# Fitting a nanobody to a loop and helices on HslJ

How do you grip a surface where oily side chains, charges and polar backbone lie side by side? Covering the oily parts is favorable, but any polar group buried with them needs a partner to replace water. The heat shock protein HslJ from Hasllibacter halocynthiae posed that problem at a site where a loop meets helices.

Target sequence: MRYLTLAVSMALAGCAATSEGETSLVGLWTVTEIGGAAPAGEEPAELGFAEDGALSGSTGCNRVLGTWVAEGGTLNIEQPGTTMRLCAPAAMEQERRFLDIVATVETWGVEDGVLVIAGPEGTIRAVR

Starting nanobody: QVQLVESGGGLVQAGGSLRLSCAASGRSISDFSVGWFRQAPGKEREFVAVVDWLDDSTDYAHSVKGRFTISRDNAKNTVYLQMNSLKPEDTAVYYCAVRERLGPIRFKIYWGQGTQVTVSS

Folding the sequences together gives this model.
């Protein structure tokens, strides 16, 4: 008998149907900070998280490959590997920091459109 | 371990050519990405050229593209840098380097001693 009270939810249904498409880790992220420093060099550093669990990306020097598993706020990157290109010294120093963080990552989250991944070796921040 | 010895540097007039050699010993260069770097007095060491270990693709700094060519000769375990149309701003010590993979995400870089290139106007 009390069916007339449900008319208010029409506005909320529209918002719920368009729930954040970026609530997940999935997608390509452009790195803005690696271990407290802005990225060096001309080539961007990137992290890509595919729906099938493939990790892709760039250190700003080499391409990155691997697999990822996330559950709740946890993130595990498995079997990370790279190509073996020589680059400018600053880019190779950044690459070392990038890979140390990625190989030891424990958590992820997105806040105001900023991805943060973190672990014992530091934090990477990225945007899409 | 790998040891790298550069040679072929010297004095050359602007517009001239030189060919640098990087002789490797201890390991085969076919196992490495190999590159050339240079350092002018009072400046940081900068990238010049690389040849990739996997597919032999090459890349060059913008300042040398079209003038310099990196190549390798696996039979001689040697990497070359052909430098054409030399300019005074190419004056530097030139270093050969290789990147050794120690693990999936771990590397070591070995450097040569360097060879001086001086380009006079």
């Amino acid at each position: 008998m009390r069916y007339l009270t449900l008319a208010v939810s029409m506005a909320l249904a529209g918002c719920a149907a368009t729930s954040e498409g970026e609530t997940s880790l999935v997608g390509l992220w452009t790195v803005t900070e690696i271990g407290g420093a802005a990225p060096a060099g001309e080539e961007p550093a990137e992290l890509g998280f595919a729906e099938d669990g493939a990790l892709s990306g760039s250190t700003g020097c080499n391409r990155v490959l691997g697999t990822w598993v996330a559950e709740g706020g946890t993130l595990n990157i498995e079997q990370p590997g790279t190509t073996m290109r020589l680059c400018a010294p600053a880019a190779m120093e950044q690459e070392r920091r990038f890979l140390d963080i990625v190989a030891t990552v424990e958590t992820w989250g997105v806040e105001d459109g900023v991805l943060v991944i973190a672990g014992p070796e530091g934090t990477i921040r990225a945007v899409r | 371990q790998v040891q790298l010895v550069e040679s072929g540097g010297g004095l050359v007039q602007a517009g001239g050519s030189l060919r640098l050699s990087c002789a490797a010993s201890g390991r085969s260069i076919s196992d490495f990405s190999v590159g050339w770097f240079r350092q002018a007095p009072g400046k940081e060491r900068e990238f010049v050229a690389v040849v990739d270990w996997l597919d032999d693709s090459t890349d060059y700094a913008h300042s040398v593209k079209g003038r310099f060519t990196i190549s390798r000769d696996n039979a001689k375990n040697t990497v070359y840098l052909q430098m054409n149309s030399l300019k005074p701003e190419d004056t530097a010590v030139y270093y050969c380097a290789v990147r050794e993979r120690l693990g999936p995400i771990r590397f070591k870089i070995y450097w040569g001693q360097g060879t001086q290139v001086t380009v006079s106007s």

All structures and outcomes here were computed, and none was measured in an experiment. Numbering runs sequentially along each chain, without an antibody scheme. Each mutant was made from and compared with the reference, the best design up to that point.

## 1. Arg99→Lys and Phe107→Leu

In the nanobody's CDR3 loop, Arg99 formed a salt bridge with target Glu95, hydrogen-bonded to the backbone of Arg85 and lay against Leu86 and Met92. Binder Phe107 touched target Met84.

Predicted affinity rose, and this mutant became the reference. Lys99 kept arginine's contacts and added target Met84, while Leu107 touched both Met84 and target Leu99. Elsewhere, binder Arg101 gained a hydrogen bond to target Thr82, though binder Asp59 lost its salt bridge to Arg85. The slimmer side chains may have let CDR3 settle better, but neither edit was tested alone.

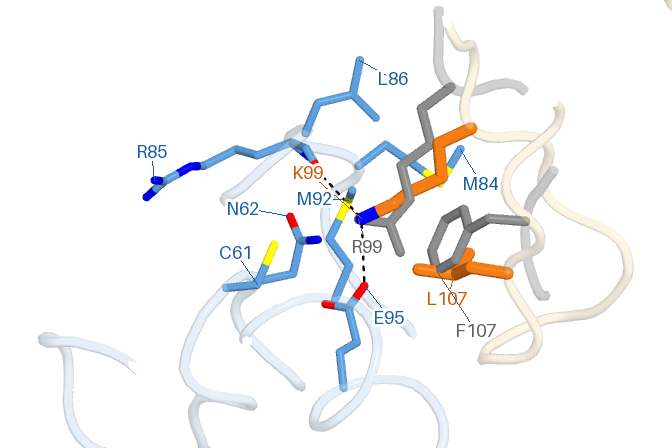
Arg99→Lys and Phe107→Leu near target Met84, Leu86 and Glu95, with old side chains gray, new ones orange and target residues blue. In every panel, a dashed line is a polar contact in that particular model; some don't hold up in repeat predictions, and the text doesn't count them.

## 2. Ser33→Gly and Leu107→Glu

Ser33, in CDR1, grazed target Met84 and Leu86, while Leu107 rested on target Met84 and Leu99.

The mutant was far less likely to bind, by the model, which could not place it reliably. A charge between oily side chains was probably costly, and glycine may have loosened CDR1.

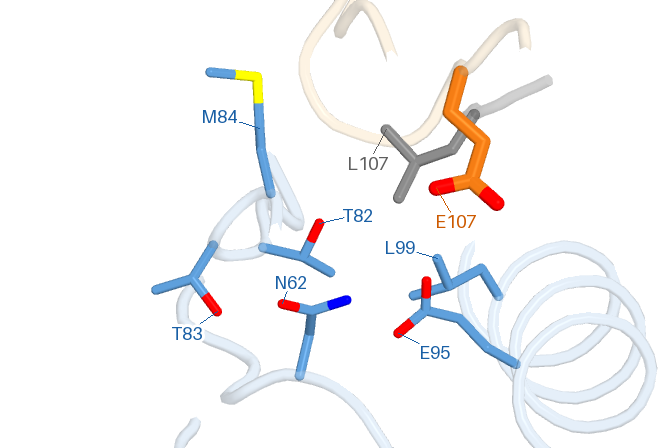
Leu107→Glu beside target Met84, Glu95 and Leu99.

## 3. Lys99→Asn and Ile105→Met

Binder Lys99 carried the salt bridge to target Glu95. Ile105, also in CDR3, nestled among target Pro80, Gly81, Thr82, Leu99, Val102 and Ala103.

Predicted affinity fell sharply. Asn99 kept the backbone hydrogen bond and Leu86 contact but lost Glu95, Met84 and Met92. Met105 reached target Val64 while leaving Gly81 and Thr82. Short, neutral asparagine seemed the likelier cause, since it had neither lysine's reach nor its charge.

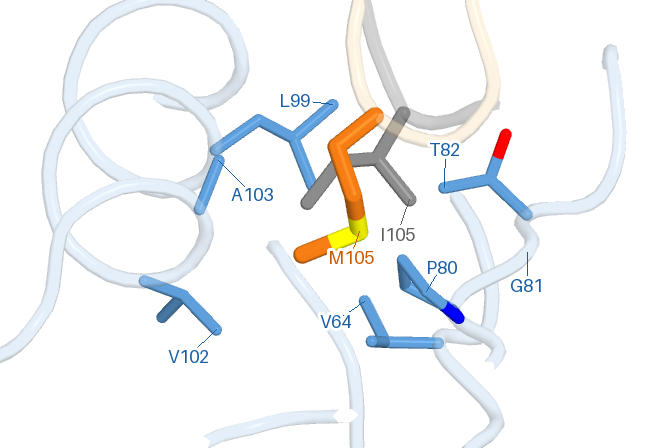
Ile105→Met among target Val64, Pro80, Leu99 and Val102.

## 4. Val50→Ile and Pro104→Tyr

Val50, in CDR2, leaned on target Leu86, and CDR3's Pro104 on target Pro80.

This pair was predicted to bind much worse, and its docking was uncertain. Isoleucine may have crowded Leu86, or losing proline's rigid ring may have unsettled CDR3.

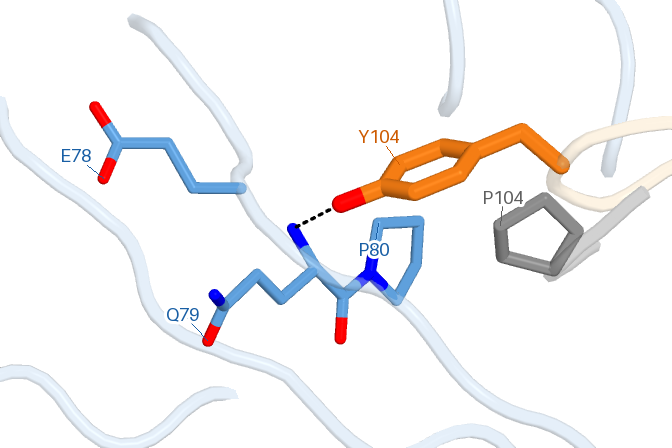
Pro104→Tyr near target Glu78, Gln79 and Pro80.

## 5. Ser33→Arg and Ile109→Asn

Binder Ser33 lightly touched target Met84 and Leu86, while Ile109, in CDR3, covered target Met92.

The mutant was predicted to bind worse. Arg33 only brushed target Met84, Arg85 and Leu86, and Asn109 still met Met92. Binder Trp111 gained packing, but Val50 left Leu86 and Lys99 lost its backbone hydrogen bond. Arginine may have nudged the target loop away, and an amide was probably a poor cover for methionine.

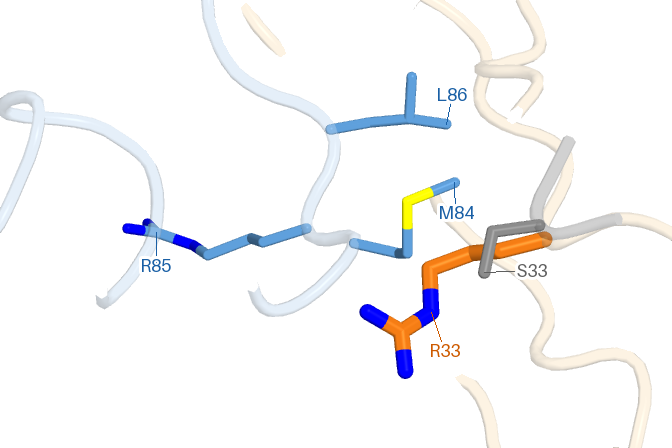
Ser33→Arg beside target Met84, Arg85 and Leu86.

## 6. Val34→Leu and Gly35→Ala

Both CDR1 residues made only glancing contact with target Leu86.

Predicted affinity dropped steeply, with no dependable model of the complex. Glycine has no side chain, so even an added methyl group might have taken room that Leu86 needed, although the two edits were not separated.

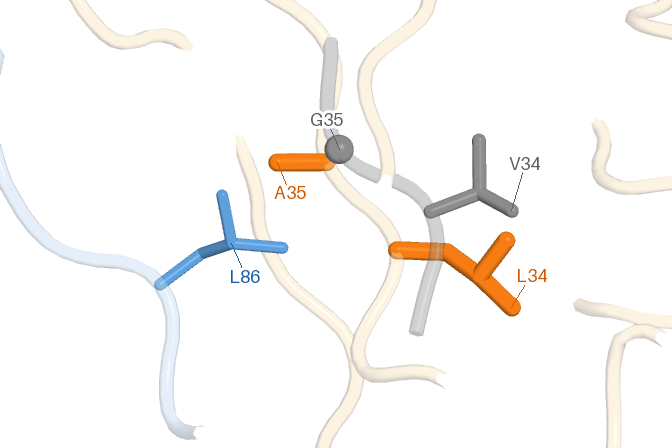
Val34→Leu and Gly35→Ala next to target Leu86.

## 7. Ser33→Met and Arg101→Pro

Binder Ser33 skimmed target Met84 and Leu86. Arg101, in CDR3, hydrogen-bonded to target Thr82, including its backbone, and touched Met84.

The model rated binding far less likely and left the arrangement unresolved. Proline cannot donate hydrogen bonds and restricts the backbone, so it may have undone the link to Thr82. Methionine also added bulk close to the target loop.

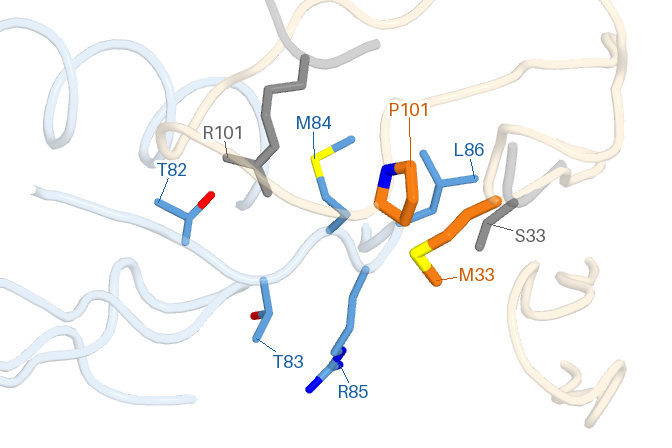
Ser33→Met and Arg101→Pro, laid onto the earlier design's pose, near target Thr82, Met84 and Leu86.

## 8. Val34→Trp and Lys99→Tyr

Binder Val34 sat at the fringe of target Leu86. Lys99 lay along target Met84, Leu86 and Met92, bonding to Glu95 and the Arg85 backbone.

A large fall in predicted affinity followed, and no trustworthy pose emerged. Tyrosine could not replace the salt bridge, and either ring may have been too bulky.

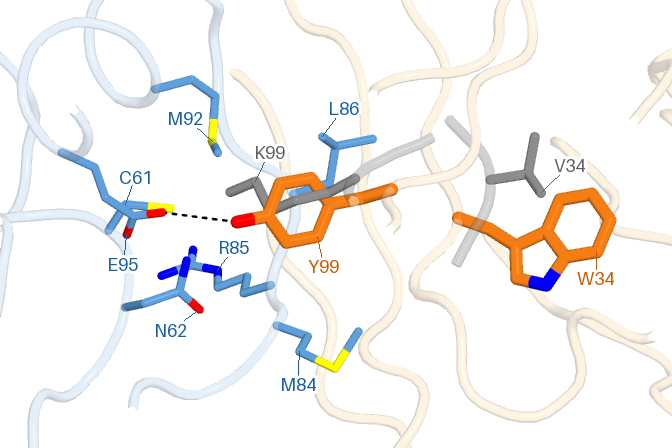
Val34→Trp and Lys99→Tyr near target Met84, Leu86, Met92 and Glu95.

## 9. Gly35→Leu and Leu107→Tyr

Binder Gly35 just reached target Leu86, and Leu107 spanned target Met84 and Leu99.

Predicted to bind far worse, this mutant had no clear placement. Filling the space at position 35 may again have obstructed Leu86, while tyrosine brought a ring and a hydroxyl into an oily spot.

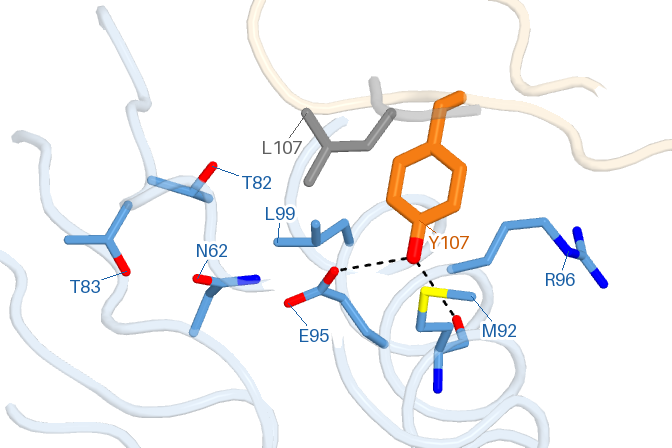
Leu107→Tyr near target Met92, Glu95 and Leu99.

## 10. Ser33→Trp and Ile109→Leu

Binder Ser33 bordered target Met84 and Leu86, and Ile109 sat against target Met92.

By the model, binding became much less likely, and the pose was in doubt. Swapping isoleucine for leucine was chemically mild, so suspicion fell mainly on tryptophan's bulk.

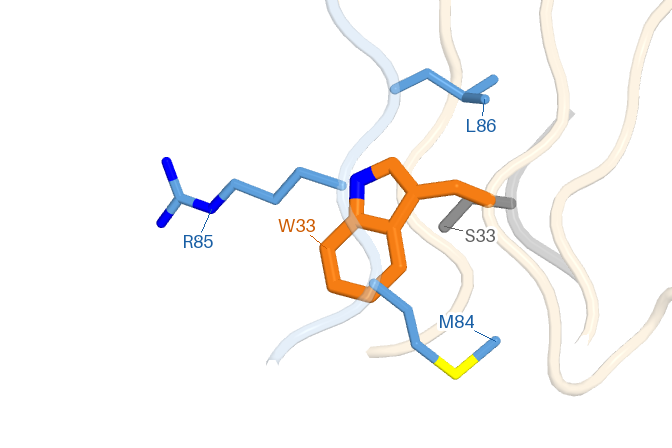
Ser33→Trp beside target Met84, Arg85 and Leu86.

## 11. Phe32→Met and Leu54→Phe

Neither Phe32, in CDR1, nor Leu54, in CDR2, touched the target consistently.

The mutant was predicted to bind better and took over as the reference. Met32 just grazed target Met84, and Phe54 made no lasting contact. Binder Trp53, Phe37 and Trp111 gained packing on target Met84, Cys87 and Met92, respectively, while Ile105 left target Leu99. The edited residues' own contacts explained little, so the effect may have been indirect.

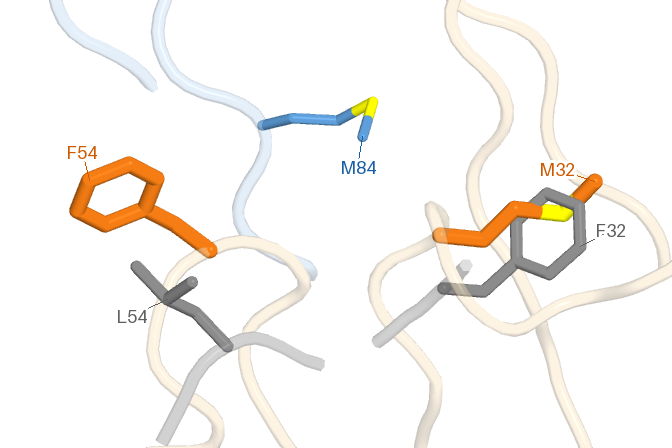
Phe32→Met and Leu54→Phe, shown with target Met84.

## 12. Ser33→Phe and Ile105→Phe

In the new reference, binder Ser33 hydrogen-bonded to the backbone of target Met84 and touched Leu86. Ile105 lay among target Pro80, Gly81, Thr82, Val102 and Ala103.

Predicted affinity fell a long way. Phe33 pressed against target Met84, Arg85 and Leu86 without the hydrogen bond, and Phe105 added target Val64 and Leu99. However, binder Trp53 and Leu107 both lost Met84, and Phe37 lost Cys87. The rings may have gained their contacts by propping the interface open.

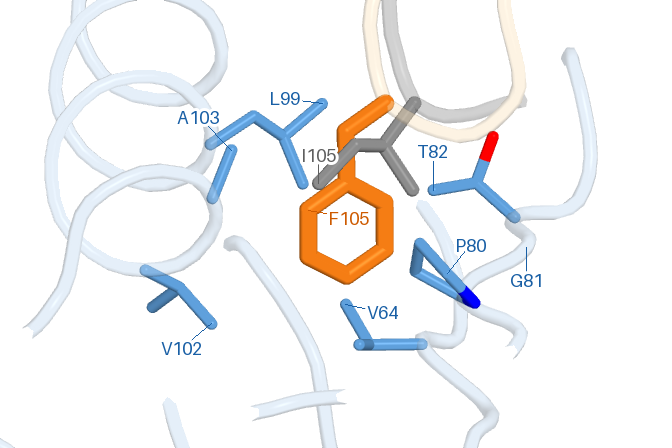
Ile105→Phe among target Val64, Pro80, Leu99 and Val102.

## 13. Arg101→Ile and Pro104→Val

Binder Arg101 hydrogen-bonded to target Thr82 and touched Met84, while Pro104 brushed target Pro80, Gly81 and Thr82.

This mutant was far less likely to bind, according to the model, and could not be docked with confidence. Isoleucine's side chain offered no hydrogen bonds, and valine may have altered CDR3's shape.

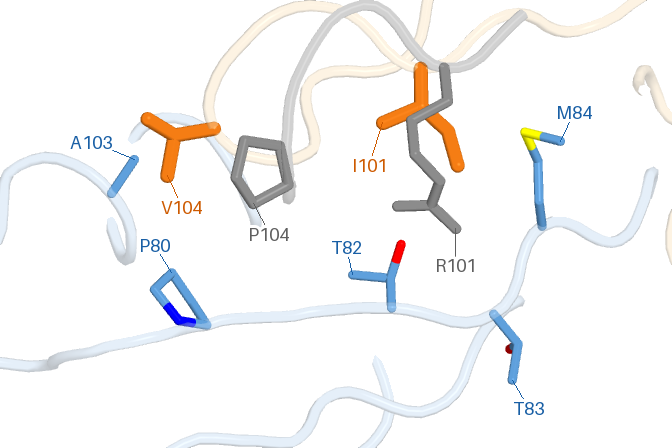
Arg101→Ile and Pro104→Val, laid onto the earlier design's pose, near target Pro80, Thr82 and Met84.

## 14. Lys99→Val and Pro104→Gln

Binder Lys99 touched target Met84 and Leu86 and bonded to Glu95 and the Arg85 backbone. Pro104 skirted target Pro80 through Thr82.

Predicted affinity plunged, leaving no reliable pose. Like asparagine and tyrosine, valine lacked a positive charge for Glu95, though losing proline could also have contributed.

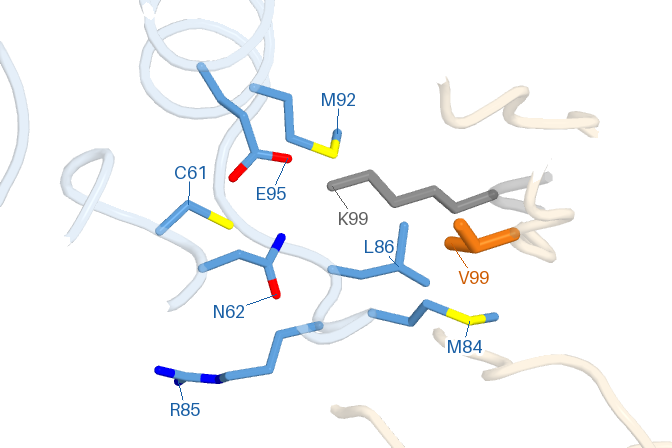
Lys99→Val near target Met84, Leu86 and Glu95.

## 15. Val34→Leu and Ile109→Val

Binder Val34 had slight contact with target Leu86, and Ile109 rested on target Met92.

Predicted affinity rose, making this mutant the reference. Leu34 and Val109 kept the same partners, so the contacts did not explain the gain. Leucine's acceptance here pointed to Gly35→Ala as the trouble in mutant 6, although the backgrounds differed.

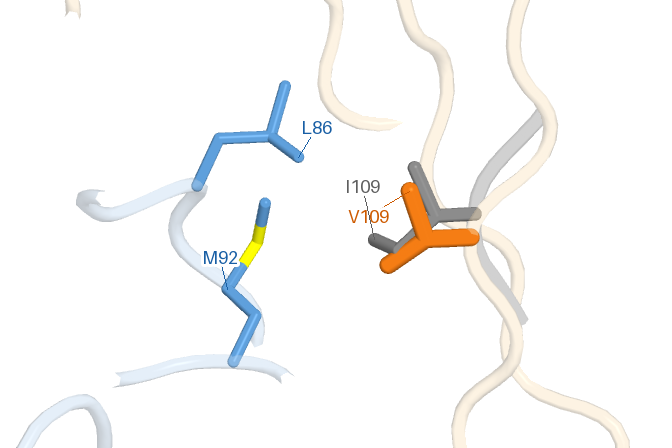
Val34→Leu and Ile109→Val were made together, and this view shows Ile109→Val with target Leu86 and Met92.

## What this target wants from a binder

Mutant 15 was the best overall, predicted to bind far better than the start and with a confidently modelled interface. It carried Phe32→Met, Val34→Leu, Leu54→Phe, Arg99→Lys, Phe107→Leu and Ile109→Val.

Final nanobody: QVQLVESGGGLVQAGGSLRLSCAASGRSISDMSLGWFRQAPGKEREFVAVVDWFDDSTDYAHSVKGRFTISRDNAKNTVYLQMNSLKPEDTAVYYCAVKERLGPIRLKVYWGQGTQVTVSS

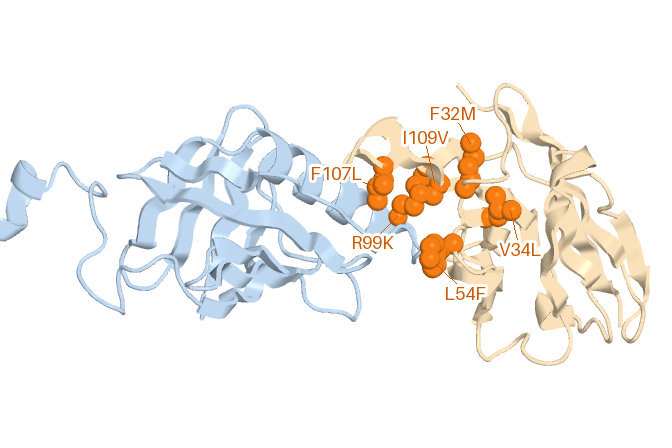
The final complex, with the target pale blue, the binder pale orange and side chains that differ from the start as orange spheres.

The predictions favored polar partners for the target's loop backbone: small Ser33 for Met84, Lys99 for Arg85 and Arg101 for Thr82. Binder position 99 seemed to need a long, positive side chain that also reached target Glu95.

Around these, the model preferred modest aliphatic side chains: Ile105 by target Pro80 and Val102, Leu107 across target Met84 and Leu99, Val109 on Met92 and Val50 on Leu86. Binder Trp53 also covered Met84, while framework Phe37 and Trp111 covered Pro89 and Met92.

Because edits came in pairs, single-position lessons remain inferences. The predictions argued against bulk at binder positions 33 and 105, any side chain at 35, polar replacements at 107 and 109, and giving up Pro104, Arg101 or the positive charge at 99.